# Binding beside a tryptophan on a nuclear transport factor 2 family protein

A tryptophan on a β-strand was the landmark of this site on the target, a nuclear transport factor 2 family protein from Sphaerotilaceae. The site also took in a histidine–proline loop, an alanine-rich helix and the target's C-terminal tail. A 91-residue minibinder met this surface with four strands and nearby loops. All structures were computed, and every outcome was a prediction drawn from a modeled interface, not a measurement.

Target sequence: MTQGDEGLPTDPGLRRVGLYWALMQARDWAGAEALLHPSAACRWRATRERFDGAAAIVGVNAAYPEGWTIHLLALHRLGPDEALSVVRVDHDGRSFWAHSHVRFEGEWIAQLDEYWADAQAAPAWREGLDGRTLTPADARPGMPLDPALWT

Starting binder: MSLEEKVEEVVKRKAREKIEKELKESKSQLAYVKFPIEVDGKEFLVKVLVFRSSGKVKAPVFEKDPETGRYKEFDTLKLRIEEFGLEELLN

A model of the two together, with the target as the first chain:
């Protein structure tokens, strides 16, 4: 069993992704950019948007209206150069989730392929289906996002 | 002198003042500066990351493809803040 501080991952790639989200939560845009390959790209699949370059990736996150809080829910190593992160973002009483498929080039985050989902009411046509219940709103605090814990 | 050694020399020479300024102006756990260099006719983008809690310094150097403008990692220098004489600025 390997265990780091606060029960956080010890895998260097996972720590890099965790640090990325911690710096985003801290609004440390320069720090977040530092972890990205300069030719990195981010894709938002649902909106068919692509952001090319480390500055563009950080810039779109920096431009989002303030009031949001990131909760890092999961980190998984998928392969030698691949990881998955799951975050929930809470903003103005609403939640958004991102599943981010991360690819590295060397130590650097080079691709972010992201699927964002908004909280929404269940469609009415599913009311009354057998085996269907509603679950409580996701309130998981996630992993600690102090950048010092991830360096 | 190899290209790698020439690049390292230029990086160390140009980085100190930039790191010093950044460490004085920011308390981020990851102090970060970037700057271009040219060595033997080749363009590079240098990034310097200072991990404040440990004093580790990583300086990835990316070579620019002149035709596409895209970067490829050339080398990553692994140094200590003490090599710059700036350890007193880590908090």
């Amino acid at each position: 069993m390997t265990q780091g501080d606060e029960g956080l991952p010890t895998d260097p790639g996972l720590r890099r992704v965790g640090l990325y989200w911690a710096l985003m939560q801290a609004r440390d845009w320069a720090g977040a950019e530092a972890l990205l390959h300069p030719s990195a790209a981010c894709r938002w699949r649902a909106t068919r948007e692509r952001f090319d370059g480390a500055a563009a990736i950080v810039g779109v996150n920096a431009a989002y209206p303030e009031g949001w809080t990131i909760h890092l829910l999961a980190l998984h190593r998928l392969g030698p150069d691949e990881a998955l992160s799951v975050v929930r973002v809470d903003h103005d009483g609403r939640s958004f989730w991102a599943h981010s498929h991360v690819r590295f080039e060397g130590e650097w985050i080079a691709q972010l392929d992201e699927y964002w989902a908004d909280a929404q009411a269940a469609p009415a046509w599913r009311e009354g289906l057998d085996g269907r219940t509603l679950t409580p709103a996701d309130a998981r605090p996630g992993m600690p996002l102090d950048p010092a814990l991830w360096t | 002198m190899s290209l790698e050694e020439k690049v390292e020399e230029v990086v160390k020479r140009k980085a100190r003042e930039k790191i010093e300024k950044e460490l004085k102006e920011s308390k981020s756990q990851l102090a970060y500066v970037k700057f271009p260099i040219e060595v033997d006719g080749k363009e590079f983008l240098v990034k310097v990351l200072v991990f404040r809690s440990s004093g580790k310094v990583k300086a990835p150097v990316f070579e620019k493809d002149p035709e596409t403008g895209r970067y490829k990692e050339f080398d990553t220098l692994k140094l200590r803040i003490e090599e710059f004489g700036l350890e007193e600025l880590l908090n």

A script chose the mutations, all in the binder. Each step was made on and compared with the parent, the best design up to that point. Residues belong to the binder unless marked as the target's.

## p.Tyr32Leu, p.Lys34Glu and p.Lys72Tyr

Of the residues replaced, Tyr32 lay against target Ala30, Glu33 and Ala34, Lys34 formed a salt bridge with target Glu33, and Lys72 had no lasting contact. Predicted binding was greatly reduced, and the parent was kept. No reliable complex emerged. A glutamate facing a glutamate and the loss of a broad ring could both have contributed.

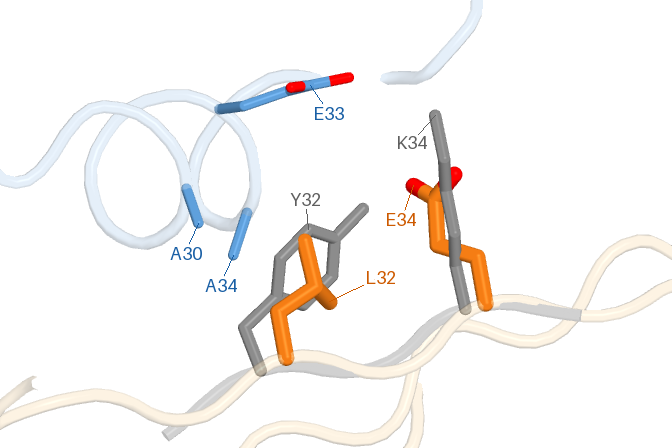
Mutations p.Tyr32Leu and p.Lys34Glu, with old side chains gray, new ones orange and target Ala30, Glu33 and Ala34 blue. Here and below, any dashes link polar atoms that lie close in one sampled model; some don't hold up in repeat predictions, and the text doesn't count them.

## p.Ser26Thr, p.Pro60Ile and p.Arg70Phe

Ser26 had no regular partner, Pro60 rested on target Trp108, and Arg70 hydrogen-bonded to the backbone of target Ser39. Replacing them was predicted to impair binding severely. The binder could not be placed with confidence. Isoleucine may have crowded the tryptophan, and a phenylalanine side chain cannot supply arginine's hydrogen bond.

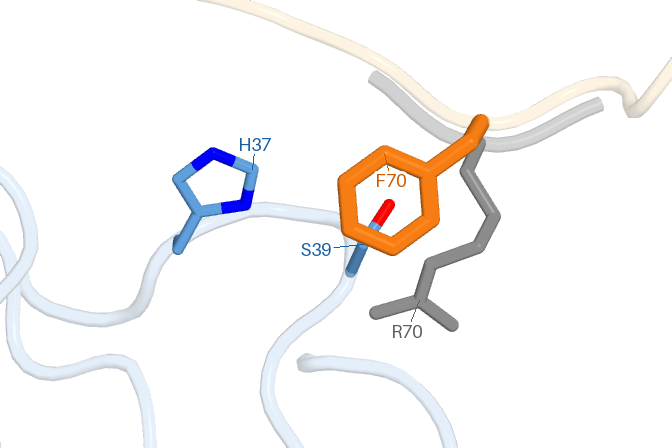
Mutation p.Arg70Phe beside target His37 and Ser39.

## p.Ser28Ala, p.Phe51Tyr and p.Pro60Leu

This step altered Ser28, hydrogen-bonded to target Asp28, along with Phe51 on target Thr151 and Pro60 on target Trp108. Predicted binding was sharply reduced, with no dependable pose to inspect. Extra bulk at position 60 was again a suspect, though inseparable from the other changes.

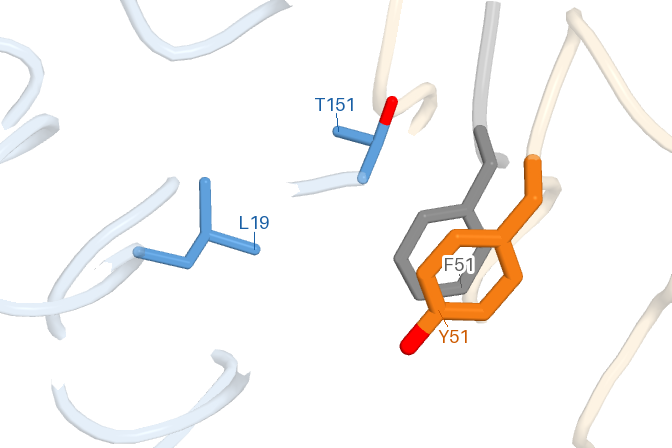
Mutation p.Phe51Tyr with target Leu19 and Thr151.

## p.Gln29Met, p.Lys34Asn and p.Phe62Met

In the parent, Gln29 touched target Pro147 and Ala148, Lys34 paired with target Glu33, and Phe62 nestled against target His37, Pro38 and Trp108. The mutations were predicted to impair binding greatly. The resulting geometry was uncertain, but removing a charge pair and an aromatic ring together was plausibly costly.

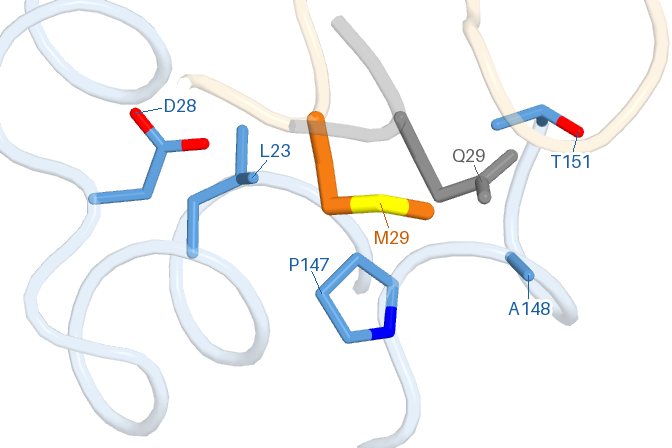
Mutation p.Gln29Met near target Pro147, Ala148 and Thr151.

## p.Gln29Glu

Gln29, the loop residue against target Pro147 and Ala148, became glutamate. Predicted binding was improved, and this design became the parent. Glu29 kept those contacts and added packing and a hydrogen bond with target Thr151, while Leu30 lost touch with target Leu35. A carboxylate of nearly the same shape as the amide probably made a better hydrogen-bond acceptor for the threonine.

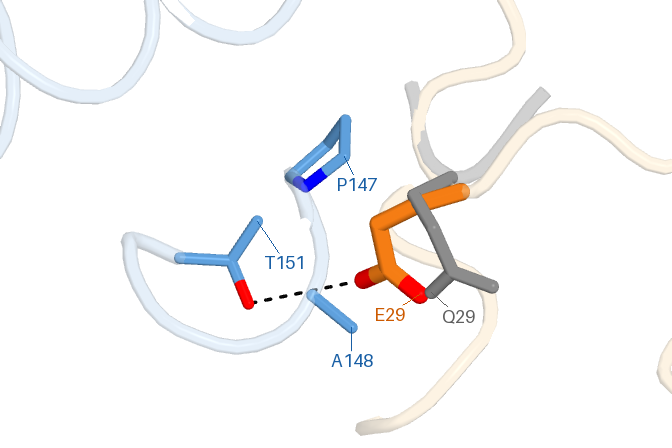
Mutation p.Gln29Glu with target Pro147, Ala148 and Thr151.

## p.Glu29Pro, p.Lys47Asp and p.Phe62Trp

Glu29 held the target's tail, Lys47 hydrogen-bonded to the backbone of target Glu33, Ala34 and Leu36, and Phe62 sat beside target Trp108. With all three replaced, predicted binding was greatly reduced and no convincing complex formed. Aspartate cannot donate hydrogen bonds to backbone carbonyls, one likely problem alongside a stiffened loop and a larger ring.

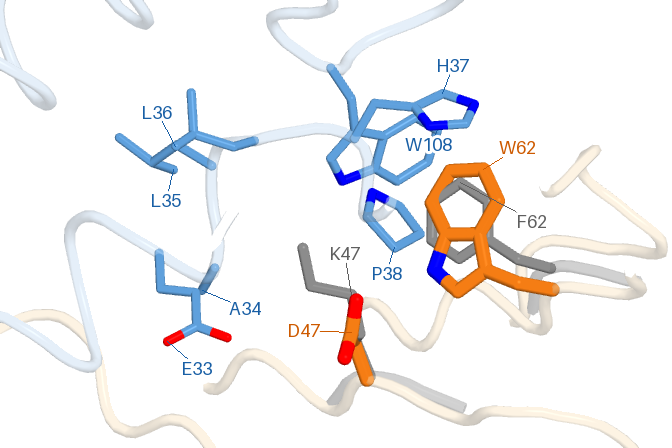
Mutations p.Phe62Trp and p.Lys47Asp with target Glu33 through Pro38 and Trp108.

## p.Lys34Tyr

Tyrosine replaced Lys34, the first-strand partner of target Glu33. The mutation was predicted to impair binding and was dropped. Tyr34 made no persistent contact. Since nothing else was mutated, the result suggested that the salt bridge was useful in its own right.

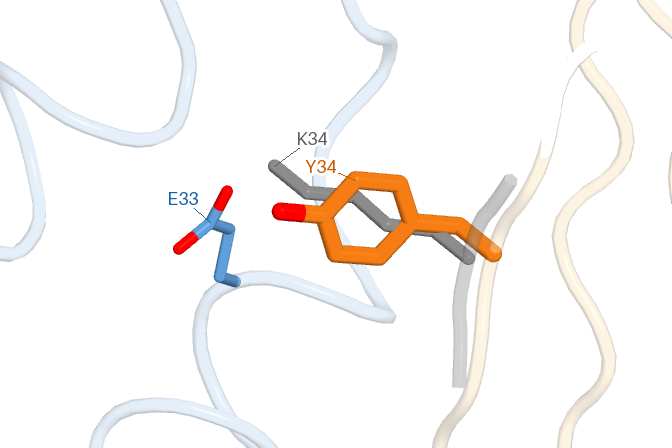
Mutation p.Lys34Tyr with target Glu33.

## p.Lys34Tyr, p.Leu45Asp and p.Phe51Leu

The same replacement of the salt-bridging lysine came with changes on the second strand, where Leu45 touched target Pro38 and Phe51 touched target Thr151. Predicted binding was severely reduced. Tyr34 now reached target Pro38, but Asp45 and Leu51 made no stable contacts, and Glu29 lost much of its hold on the tail. Packing losses at separate parts of the site probably compounded the missing salt bridge.

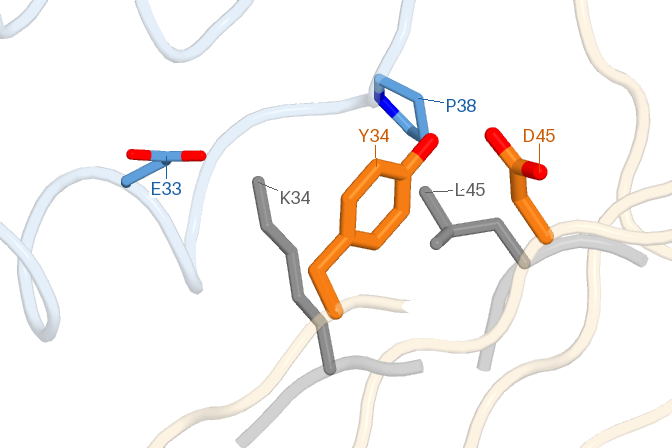
Mutations p.Lys34Tyr and p.Leu45Asp with target Glu33 and Pro38.

## p.Val10Ile, p.Lys58Gln and p.Pro60Ala

Val10, in the first helix, had no steady target contact. On the third strand, Lys58 paired with target Glu107 but lay near the positively charged target Arg16, and Pro60 met target Trp108. The step was predicted to improve binding, and all three mutations joined Glu29 in the new parent.

Gln58 hydrogen-bonded to both target Arg16 and Glu107 and, like Ala60, lay against the tryptophan. Leu30 regained target Leu35, Lys47 reached target Pro38, and Ile10 stayed out of the interface. A neutral amide, able to donate and accept hydrogen bonds, probably suited a place between opposite charges, although no mutation was tested alone.

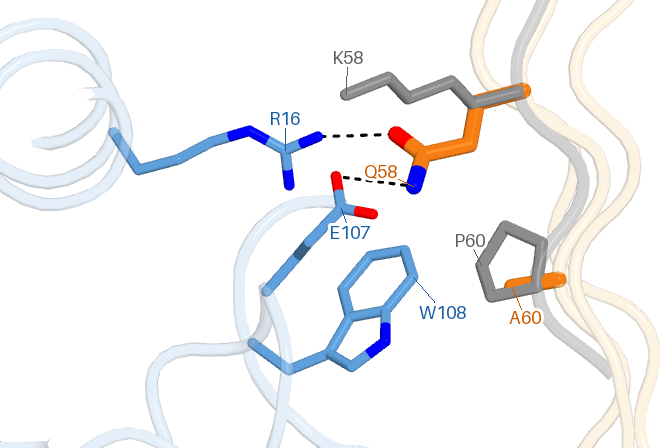
Mutations p.Lys58Gln and p.Pro60Ala with target Arg16, Glu107 and Trp108.

## p.Glu29Asn, p.Ala60Ser and p.Arg70Lys

In this parent, Glu29 lay along target Pro147, Ala148 and Thr151, though without its earlier hydrogen bond. Ala60 touched target Trp108, and Arg70 bonded to the backbone of target Ser39. Predicted binding was greatly reduced. Asn29 retained only target Ala148, and Lys70 merely grazed target Ser39. Ser60 stayed on the tryptophan, but Gln58 left it. The shorter side chains at positions 29 and 70 may have lacked the necessary reach.

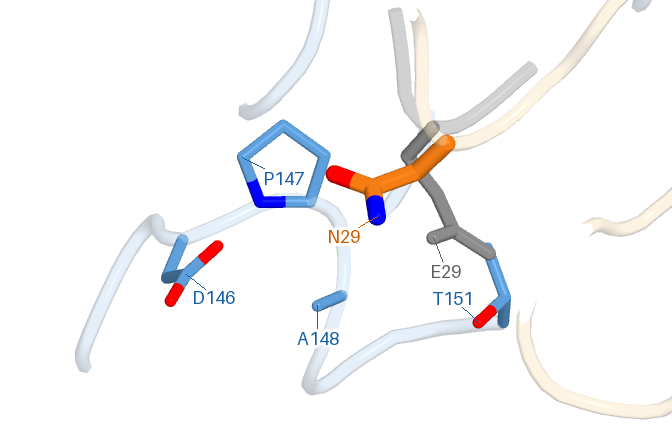
Mutation p.Glu29Asn with target Asp146, Pro147, Ala148 and Thr151.

## p.Lys34Glu, p.Gln58Ser and p.Glu73Trp

These mutations changed polar links: Lys34 to target Glu33, Gln58 to target Arg16 and Glu107, and Glu73 to target Trp108. Together they were predicted to impair binding strongly. Glu34 found no partner, Ser58 only touched the target tryptophan, and Trp73 settled against target Glu105 and Gly106. Ser28 also lost its bond to target Asp28. The new packing apparently could not repay the lost salt bridge and hydrogen bonds.

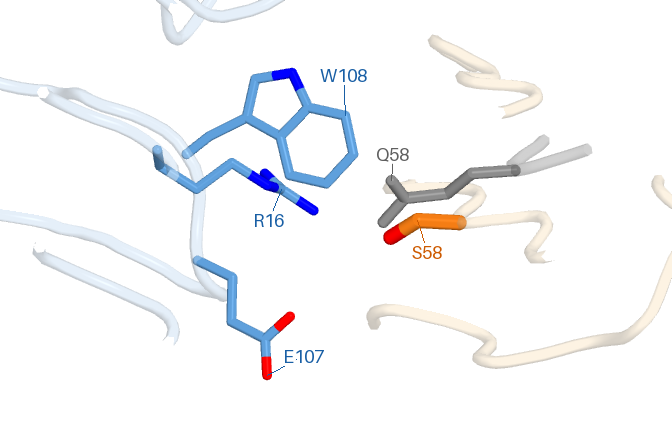
Mutation p.Gln58Ser with target Arg16, Glu107 and Trp108.

## p.Ser53Lys, p.Ala60Ser and p.Arg70Lys

Ser53 only brushed target Ala148 and Thr151, while Ala60 and Arg70 met target Trp108 and Ser39, respectively. Predicted binding was essentially unchanged, and the parent stayed. Lys53 bonded to the backbone of target Ala148, Ser60 kept the tryptophan contact, and Lys70 lay near the like-charged target Arg50. Two of these mutations had earlier accompanied p.Glu29Asn, which pointed to the asparagine as the main liability there, unless Lys53 compensated here.

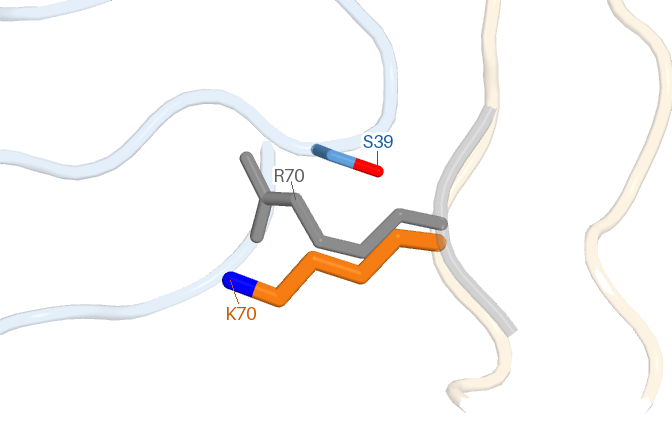
Mutation p.Arg70Lys with target Ser39.

## p.Phe62Val

Valine replaced Phe62, whose ring spanned target His37, Pro38 and Trp108. This mutation alone greatly reduced predicted binding and left no trustworthy pose. Valine was probably too short to bridge the target's loop and tryptophan.

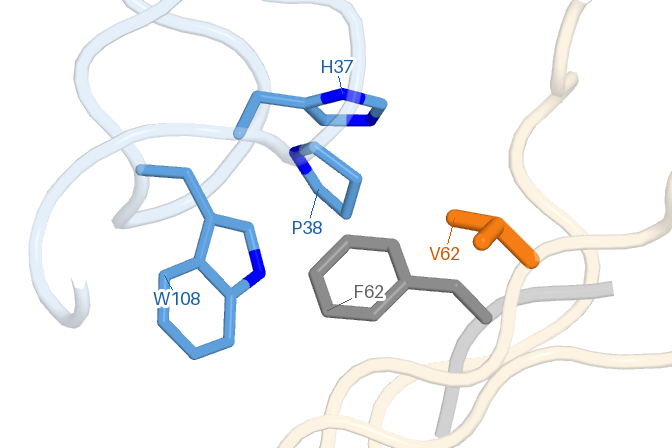
Mutation p.Phe62Val with target His37, Pro38 and Trp108.

## p.Glu29Asn, p.Tyr32Leu and p.Arg70Asn

Smaller residues replaced Glu29 on the target's tail, Tyr32 on its helix and Arg70 at the backbone of its Ser39. The combination was predicted to impair binding severely. With the binder's placement unresolved, contacts could not explain the result, although it fitted the earlier suspicion about Asn29.

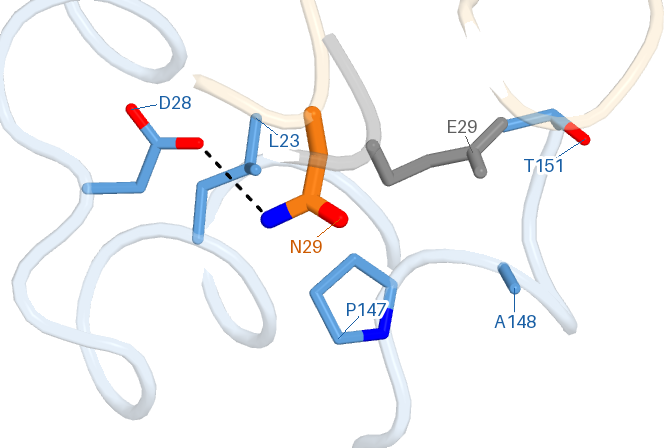
Mutation p.Glu29Asn near target Pro147, Ala148 and Thr151.

## p.Lys47Arg, p.Gln58Tyr and p.Tyr71Ala

Lys47 bonded to the backbone of target Ala34 and Leu36, Gln58 bridged target Arg16 and Glu107, and Tyr71 leaned on target Pro38. Predicted binding was sharply reduced. Arg47 preserved the backbone bonds and Ala71 still engaged the target loop, but Tyr58 only packed against target Glu107, and Glu73 lost its bond to target Trp108. The weakened polar network was a plausible cause, as was removing the ring at position 71.

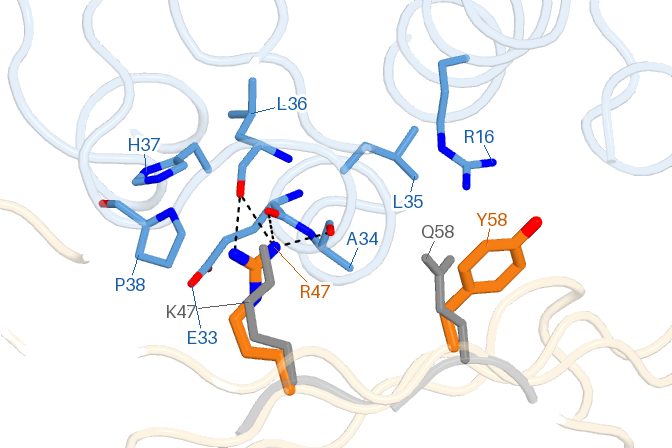
Mutations p.Lys47Arg and p.Gln58Tyr with target Arg16 and Glu33 through Pro38.

## p.Phe62Ile, p.Arg70Leu and p.Glu73Asn

Phe62 packed against target Trp108 and the neighboring loop, Glu73 hydrogen-bonded to that tryptophan, and Arg70 bonded to target Ser39. These mutations were predicted to impair binding greatly, and no credible arrangement was found. Isoleucine may have shared valine's inability to replace the ring, with the fourth-strand changes adding to the cost.

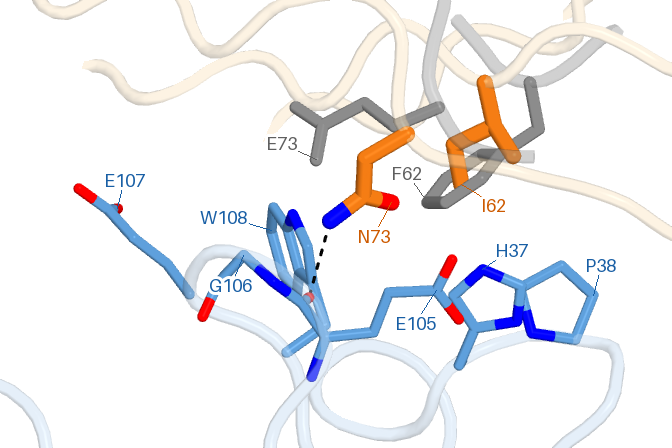
Mutations p.Glu73Asn and p.Phe62Ile with target His37, Pro38 and Glu105 through Trp108.

## p.Leu30Ile

Leu30, lying on target Gly31 and Leu35, was exchanged for its isomer. Predicted binding remained about the same, and the parent was retained. Ile30 touched the same residues, suggesting that this hydrophobic contact tolerated either branching pattern.

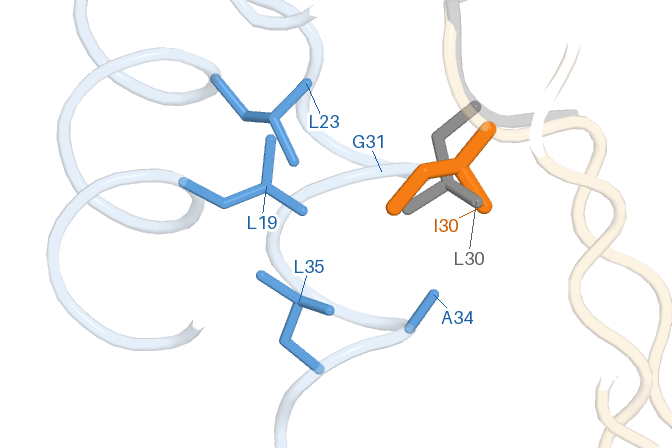
Mutation p.Leu30Ile near target Gly31, Ala34 and Leu35.

## p.Phe62Tyr

This mutation added a hydroxyl to the ring against target His37, Pro38 and Trp108. Predicted binding was reduced, so phenylalanine stayed. Tyr62 kept the loop contacts but hydrogen-bonded to the tryptophan instead of packing on it, while Leu30, Tyr32 and Lys47 each lost some packing on the target helix. Accommodating the hydroxyl probably shifted the sheet, costing more than the new bond returned.

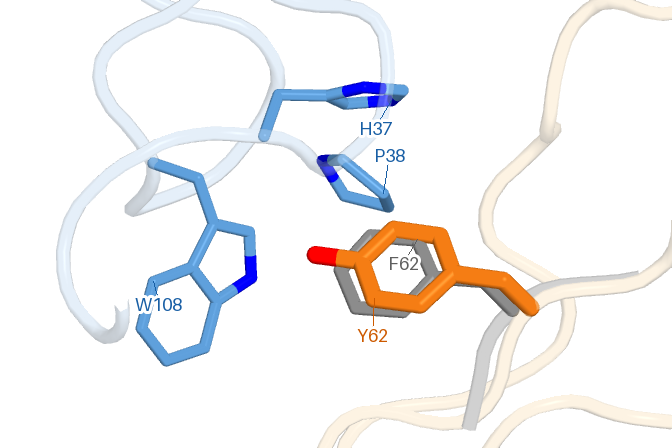
Mutation p.Phe62Tyr with target His37, Pro38 and Trp108.

## The resulting design

The best design carried p.Val10Ile, p.Gln29Glu, p.Lys58Gln and p.Pro60Ala. Its predicted binding was greatly improved over the start, and its confidently modeled interface also included a salt bridge from Lys78 to target Glu107.

Final binder: MSLEEKVEEIVKRKAREKIEKELKESKSELAYVKFPIEVDGKEFLVKVLVFRSSGKVQAAVFEKDPETGRYKEFDTLKLRIEEFGLEELLN

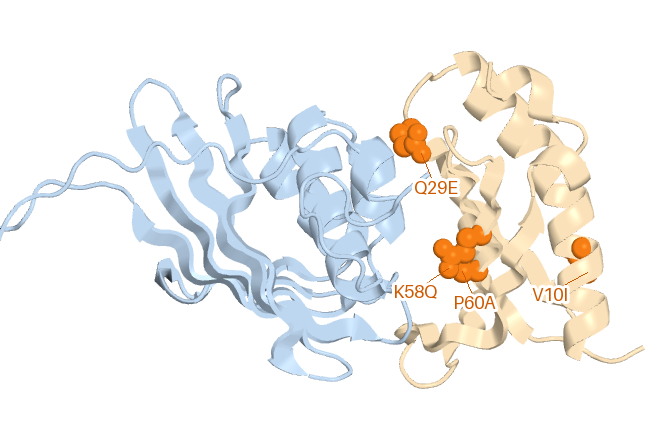
The final complex, with the target pale blue, the binder pale orange and side chains differing from the start as orange spheres.

## What the predictions favored

Around target Trp108, the predictions favored phenylalanine at binder position 62, where both valine and tyrosine fell short. They also favored a small residue at 60 and glutamine at 58, between target Arg16 and Glu107, although that evidence came from combined mutations. Elsewhere, single mutations supported glutamate at 29 against the target's tail and lysine at 34 opposite target Glu33, while leucine and isoleucine served about equally at 30.

The best design also kept Tyr32 on the target helix, Leu45 and Tyr71 on target Pro38, Phe51 on the tail, Lys47 and Arg70 bonded to the target backbone, and Glu73 bonded to the tryptophan. None of these was tested alone. The predictions argued against giving up the positive charge at 34 or altering the ring at 62 and, less directly, against bulk at 60, a shorter residue at 29 and acids at 45 or 47.